The target is a bacterial YdhG-like domain-containing protein.

Target sequence: MSAEVAAYIAALLPAFRDAALTLRAEIAALLPDHIECMSYAMPGFRAPGKAGKMVVGYAAFKHHLGLYPHSGSIIPQINCAPFKTSRSGVLFTPDSPLPPALIEQIIRARQRELAKPAAK

Starting nanobody, numbered sequentially along the chain: QWQLVESGGGLVQAGGSLRLSCTASGFDIEDEPMAWYRQTAGNEREWVAFISFYGLPAYAKSVKGRFTISRDNAKNTVYLQMNSLKPEDTAVYYCATLGLDEDGDIQGHWGQGTPVTVSS

The predicted pose of the binder on its target:
């Protein structure tokens, strides 16, 4: 775990720390060669290399956490029920964590999007 | 419309202090995590500090013990108190937030930046 992400998680409310640590560990296992970093005010992982783009991030808010694939095109194509969604994210709480299969589905969809050549 | 405006940058001698301000308009910072980044020419923006919506701070290793982030929700403003400044702290400083819109999407907002020059 990078020092800046550890500092972010330590600054969360106690009820949210375990959920963030669990989610972070699941993402890290899916992305073992990716670079952990802070983007905006949110921890996440970016593709390896100098110009690697963000693959996924997560954040804790007042009443929930969110998982964000850094694209408005991923979440609308995935069945995230019963979790609340937006175009760029899926929301969860410590009592109702995201299933590992859903996390993987979101991450792999973002990776497929990034692997496509840039349109014109 | 969401706006972040940084101020307080300038020229200071090594060992000196500056206080940066970031004032938000179009949203209330009370519900947002807020962060400071910095950038030197030709490099990626580097995370400096984070403050949670309830006021718990986190810092990059390079600035911990010298910089203090704080928020004043009544003034809709985040501060970065920079003490014991070094020439290596020379950069353009940006504040940032996630910026969830009404649809729950991450907007990702940056200010325009405030330059800081630390002379030896």

All structures and binding outcomes here were computed, not measured.

## Trial 1: Positions 53 and 106

For p.Phe53Gln + p.Ile106Pro, the predicted change in binding was an increase. In CDR2, Gln53 gave up the phenylalanine's packing against target Phe61 and Lys62. In CDR3, Pro106 kept contact with target Tyr68 and added Met42, but lost a backbone hydrogen bond to Ser88. The binder shifted, and its Asp31 formed a salt bridge with target Lys62. Neither mutation could be credited alone, and both passed into the current lead.

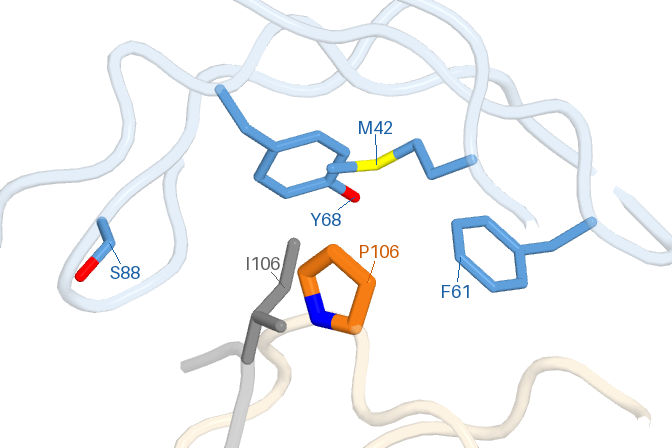
The p.Ile106Pro site, with the old side chain gray, the new one orange, and target Met42, Tyr68 and Ser88 among the residues in blue. Each close-up shows one of several predicted models, with close polar atoms joined by dashes; the description keeps to bonds found in a majority of the models.

## Trial 2: Positions 56 and 106

The pair p.Leu56Ile + p.Pro106Leu made the binder inferior to the current lead in predicted binding. Ile56 in CDR2 settled against target Ala11, which leucine had only grazed. Leu106 recovered the backbone hydrogen bond to target Ser88 and kept Met42, but left Tyr68. The pose moved, drawing binder Phe50 and Ser52 off target Ala11, which may have outweighed the local gains.

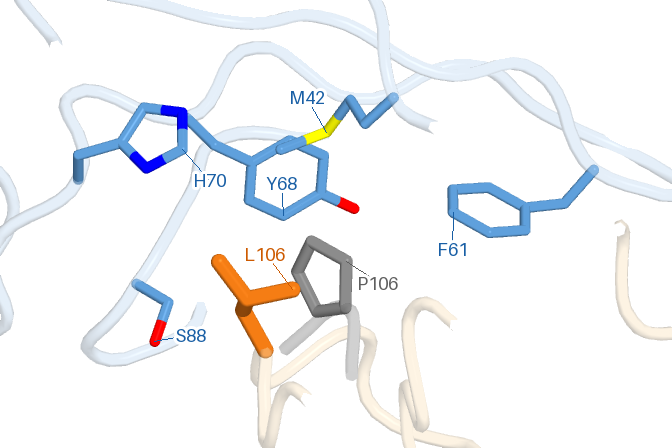
The p.Pro106Leu site with target Met42, Tyr68, His70 and Ser88.

## Trial 3: Positions 33, 58 and 105

After p.Pro33Phe + p.Ala58Thr + p.Asp105Asn, modelled binding improved. In CDR1, where proline had made no stable contact, Phe33 lay against target Tyr8, Ala11, Leu12 and Ala41. Thr58 in CDR2 kept alanine's contact with target Ala7, hydrogen-bonded to its backbone and reached Ala10 and Ala11. Asn105 in CDR3 preserved the aspartate's bonds to target Ser86 and Ser88 and added one to the Arg87 backbone.

An alanine-rich helix offers a low, nonpolar surface, so covering it with larger side chains plausibly helped, although no mutation was isolated. All three joined the current lead.

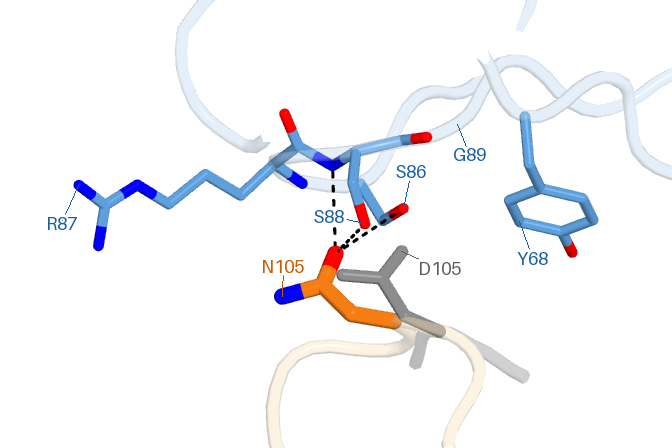
The p.Asp105Asn site beside target Ser86, Arg87 and Ser88.

## Trial 4: Position 104

Modelling suggested that, upon p.Gly104Val, the binder lost affinity. This CDR3 residue's backbone hydrogen bond moved from target Ser86 to Ser88 as the pose changed. Binder Leu100 came off target Phe61, and binder Asn105 lost its bonds to target Ser86 and the Ser88 backbone. Glycine probably allowed a loop conformation that a β-branched residue could not easily adopt.

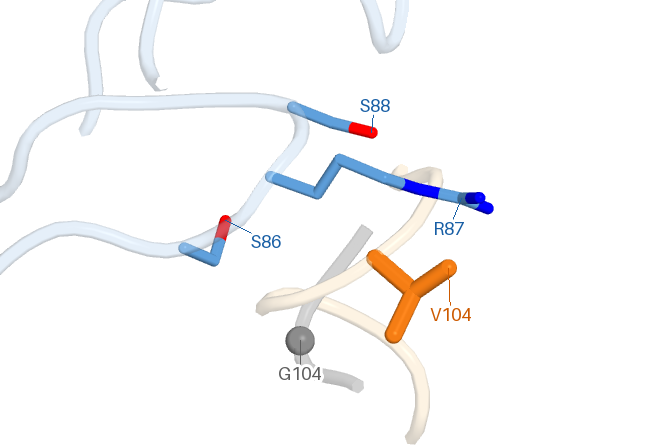
The p.Gly104Val site with target Ser86, Arg87 and Ser88.

## Trial 5: Positions 53, 54 and 98

In the model, p.Gln53Phe + p.Tyr54Met + p.Leu98Tyr left the binder far worse at binding. Phe53 pressed against target Phe61 and Lys62, which glutamine had only brushed, and Met54 kept tyrosine's contact with target Leu13. In CDR3, Tyr98 retained leucine's contact with target Met42, added Ala41, Ala59 and Phe61, and hydrogen-bonded to Tyr8. The interface looked richer, so the contacts did not explain the large loss.

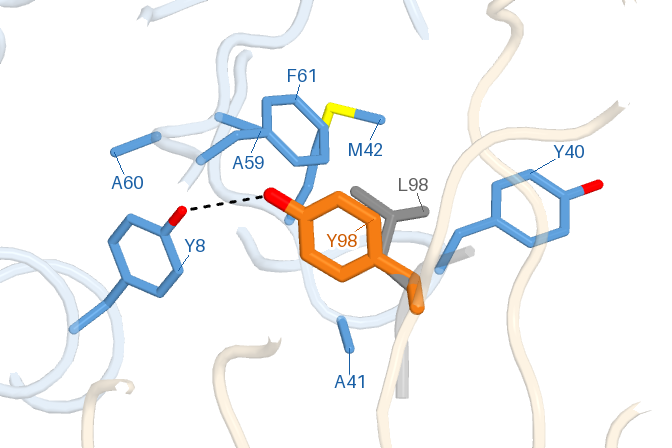
The p.Leu98Tyr site among target Tyr8, Ala41, Met42, Ala59 and Phe61.

## Trial 6: Positions 54, 56 and 103

Computed against the current lead, p.Tyr54Asp + p.Leu56Ile + p.Asp103Asn was negative for binding. Asp54 stayed on target Leu13, while Ile56 only skimmed target Ala10 and Ala11, loosening leucine's hold on the latter. In CDR3, residue 103 remained marginally in touch with target Ser86. Replacing an aromatic ring with a carboxylate beside a leucine may have carried a desolvation cost, though that mutation was not tested alone.

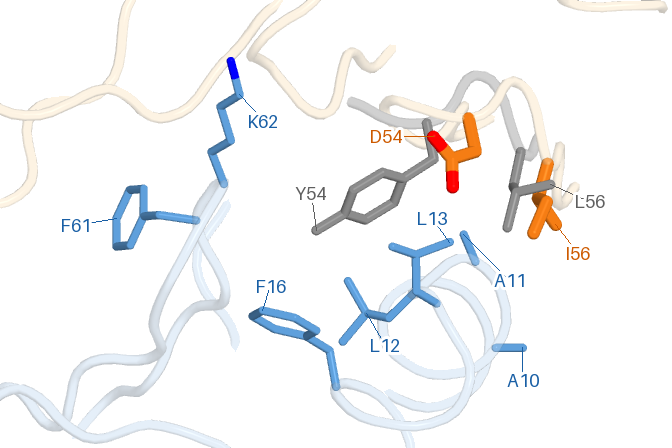
The p.Tyr54Asp + p.Leu56Ile sites near target Ala10, Ala11 and Leu13.

## Trial 7: Positions 33, 100 and 106

With p.Phe33Tyr + p.Leu100Phe + p.Pro106Val, the predicted change in binding was a large decrease. The complex could not be modelled reliably, so the new contacts were unknown. Previously, binder Phe33 had covered the target patch around Tyr8 and Ala11, binder Leu100 had met target Phe61, and binder Pro106 had rested on target Met42 and Tyr68. An added hydroxyl or altered bulk might have disturbed any of these largely nonpolar contacts.

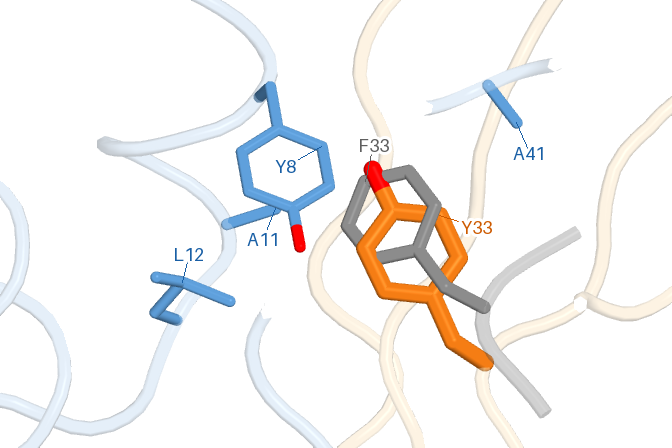
The p.Phe33Tyr site with target Tyr8, Ala11, Leu12 and Ala41.

## Trial 8: Positions 56, 58 and 98

A binder carrying p.Leu56Ile + p.Thr58Ser + p.Leu98Asn was predicted to be inferior to the current lead. Ile56 remained on target Ala11. Ser58 kept the hydrogen bond to target Ala7 but, lacking threonine's methyl group, lost Ala10 and Ala11. Asn98 put a polar amide against target Tyr40, Ala41 and Met42, probably a poor match. Binder Leu100 also left target Phe61, and binder Asn105 lost hydrogen bonds, so several causes were possible.

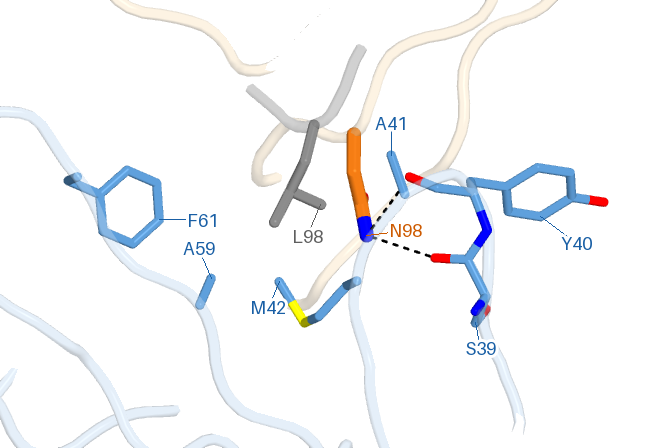
The p.Leu98Asn site beside target Tyr40, Ala41 and Met42.

## Trial 9: Positions 103, 105 and 106

Predicted binding deteriorated sharply after p.Asp103Asn + p.Asn105Ser + p.Pro106Met. Residue 103 stayed peripheral, but the shorter Ser105 lost the asparagine's hydrogen bonds to the target's Ser86–Ser88 loop. Met106 kept target Met42 and exchanged Tyr68 for His70, while the salt bridge to target Lys62 passed from binder Asp31 to Glu30. Losing the polar hold on the loop was a likely contributor.

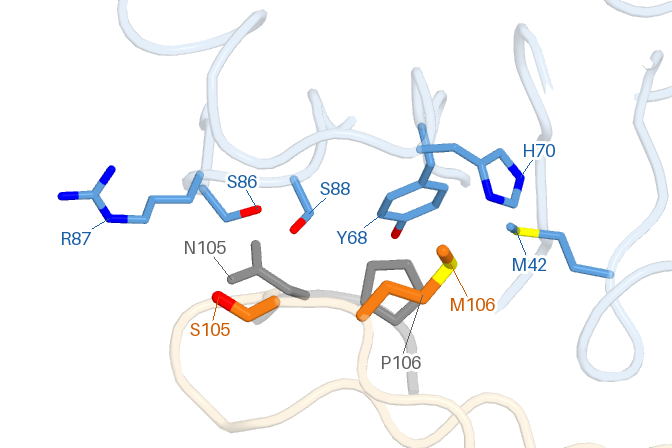
The p.Asn105Ser + p.Pro106Met sites with target Met42, Tyr68, His70 and Ser86–Ser88.

## Trial 10: Positions 50, 56 and 106

Modelling indicated that p.Phe50Leu + p.Leu56Trp + p.Pro106Arg cost the binder a great deal of affinity. No trustworthy pose emerged, leaving only the old contacts to reason from. Phe50 in CDR2 had spanned target Glu4, Ala7, Tyr8, Met38 and Ala41, a surface leucine might cover poorly. Trp56 may have been too bulky beside target Ala11, and Arg106 brought a long, charged side chain where proline had met target Met42 and Tyr68.

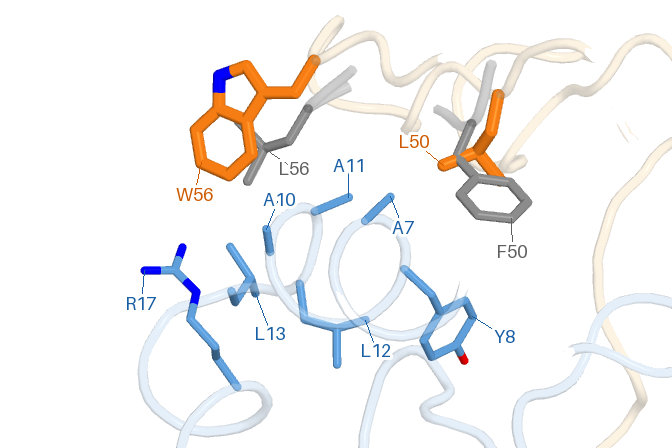
The p.Phe50Leu + p.Leu56Trp sites with target Ala7, Tyr8, Ala10 and Ala11.

## Trial 11: Position 56

On its own, p.Leu56Ile appeared in the model to leave the binder better at binding, and this design became the current lead. Both isomers lay against target Ala11, and binder Asn105 lost a hydrogen bond to target Ser88, so the contacts offered no clear explanation. Isoleucine's branching may have fitted the helix better. The earlier losses in combinations containing it probably reflected the accompanying mutations or the different context.

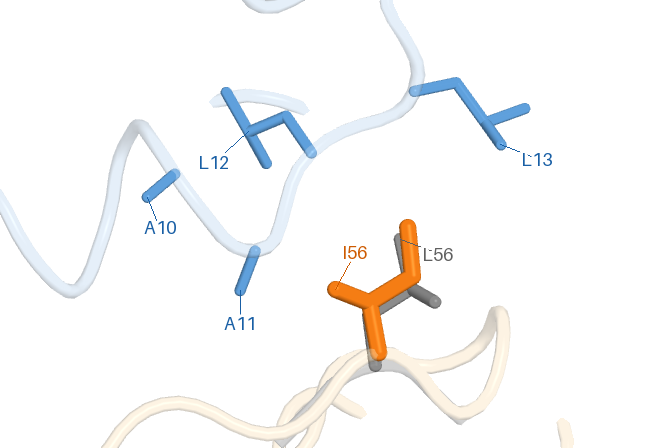
The p.Leu56Ile site next to target Ala10, Ala11, Leu12 and Leu13.

## Trial 12: Position 106

Against the current lead, the computed outcome of p.Pro106Leu was strongly negative for binding. In that lead, Pro106 sat against target Tyr40 and Ala41. Leu106 instead contacted target Met42 and Tyr68 and made a backbone hydrogen bond to Ser88. This single mutation isolated the preference for proline, whose ring may have held CDR3 in a shape worth more than the extra bond.

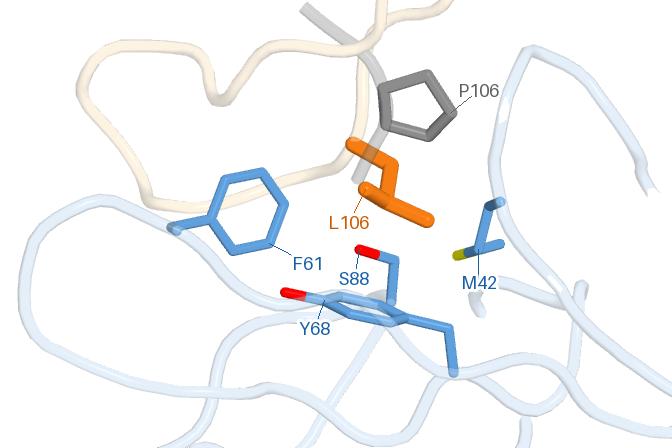
The p.Pro106Leu site with target Met42, Tyr68 and Ser88, the old binder superposed on the new pose.

## Trial 13: Positions 106 and 107

The expected effect of p.Pro106Leu + p.Gln107His was a decrease in binding. Leu106 kept proline's contact with target Ala41 but lost Tyr40. Its CDR3 neighbour at 107 made no lasting target contact as either glutamine or histidine. Removing proline probably hurt again, but the contacts did not show why the penalty was smaller than with leucine alone.

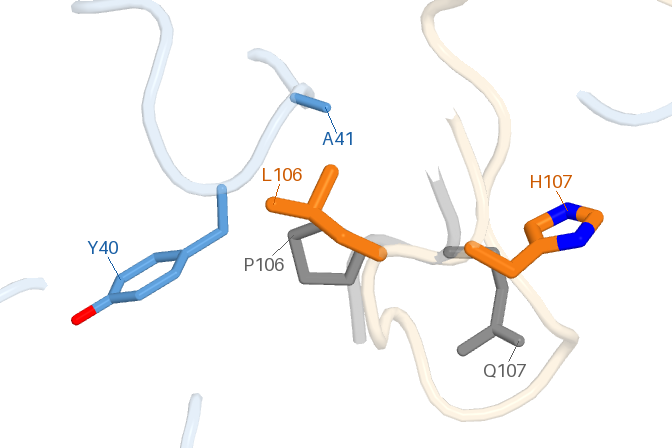
The p.Pro106Leu + p.Gln107His sites with target Tyr40 and Ala41.

## Trial 14: Positions 32 and 98

In terms of predicted binding, p.Glu32Tyr + p.Leu98Ile put the binder below the current lead. Tyr32 in CDR1 reached target Phe61, whereas glutamate had had no consistent partner, and binder Gln53 gained a hydrogen bond to the same residue's backbone. Leu98 had been resting on target Tyr8 and Ala41, but Ile98 lay against target Met42 instead. That exchange may have cost more than the new contacts returned, although the mutations were not separated.

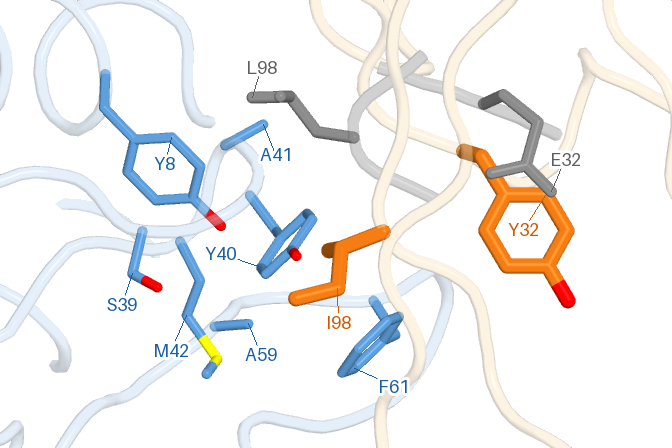
The p.Glu32Tyr + p.Leu98Ile sites with target Tyr8, Ala41, Met42 and Phe61.

## Trial 15: Positions 32, 106 and 107

Following p.Glu32Tyr + p.Pro106Leu + p.Gln107His, modelled binding deteriorated. Tyr32 again found target Phe61, His107 remained unengaged, and binder Gln53 bonded to the backbone of target Ala60. Leu106 traded target Tyr40 and Ala41 for Met42, Tyr68 and a backbone bond to Ser88. The added contacts apparently could not make up for losing proline.

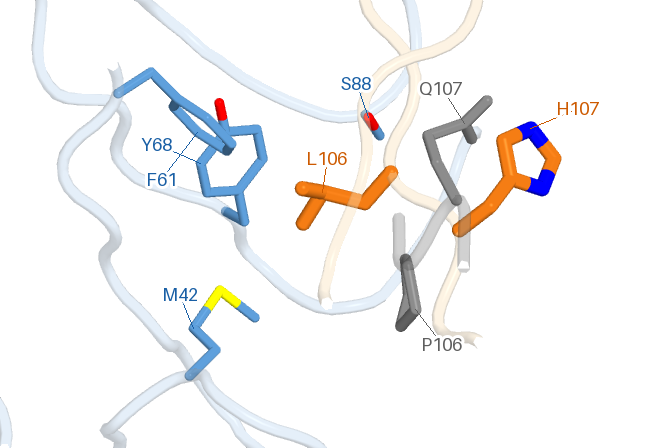
The p.Pro106Leu + p.Gln107His sites with target Met42, Tyr68 and Ser88, the old binder overlaid on the new pose.

## Trial 16: Position 53

Upon p.Gln53Gly, the modelling suggested, the binder lost much of its affinity. Gln53 had made only glancing contact with target Ala60, Phe61 and Lys62, and glycine made none that persisted. So small a change in contacts hardly accounted for the result. Glycine may have loosened CDR2, making the loop costlier to order on binding.

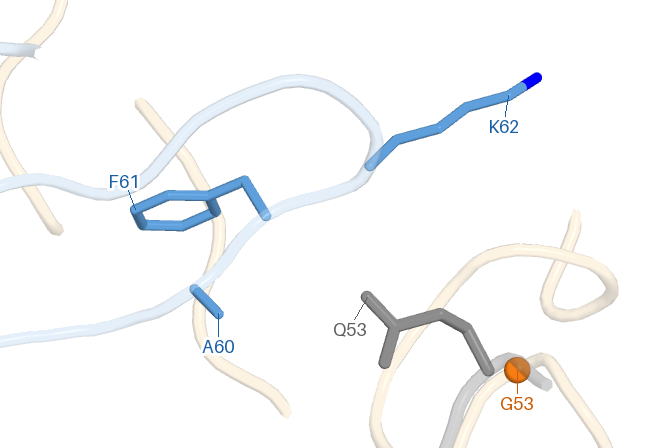
The p.Gln53Gly site with target Ala60, Phe61 and Lys62.

## What the predictions favored

The best design came from trial 11 and carried p.Pro33Phe + p.Phe53Gln + p.Leu56Ile + p.Ala58Thr + p.Asp105Asn + p.Ile106Pro. It was predicted to bind far better than the starting nanobody, with moderate confidence in the modelled interface.

Final sequence: QWQLVESGGGLVQAGGSLRLSCTASGFDIEDEFMAWYRQTAGNEREWVAFISQYGIPTYAKSVKGRFTISRDNAKNTVYLQMNSLKPEDTAVYYCATLGLDEDGNPQGHWGQGTPVTVSS

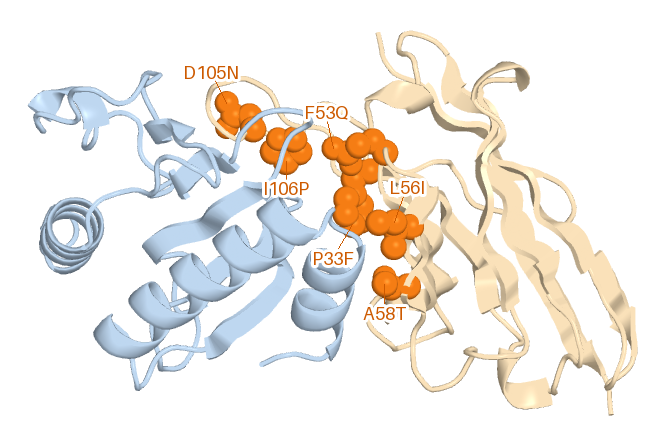
The whole final complex, with the target pale blue, the binder pale orange and side chains that differ from the start as orange spheres.

The predictions favored close, mostly nonpolar coverage of the target helix from Glu4 to Ala11. The binder supplied aromatic Phe33, Trp47 and Phe50, β-branched Ile56 and Thr58, and hydrogen-bonding hydroxyls on Tyr37, Ser52 and Thr58. Nearby, binder Tyr54 covered target Leu13.

Around target Tyr40, Ala41, Met42 and Phe61, the preferred binder residues were aliphatic: Leu98, Leu100 and especially Pro106. The target's Ser86–Ser88 loop called for polar partners, provided by binder residue 105 in earlier leads and by binder Asp103 and the Glu102 backbone in the final model.

Single mutations in the binder argued against glycine at 53, valine at 104 and leucine at 106. Combinations cautioned, less directly, against charge at 54, smaller residues at 50, 58 or 105, and replacing Leu98. Extra contacts often accompanied weaker predicted binding, so the models favored keeping the residues that probably shaped the binder's loops: Gln53, Gly104 and Pro106.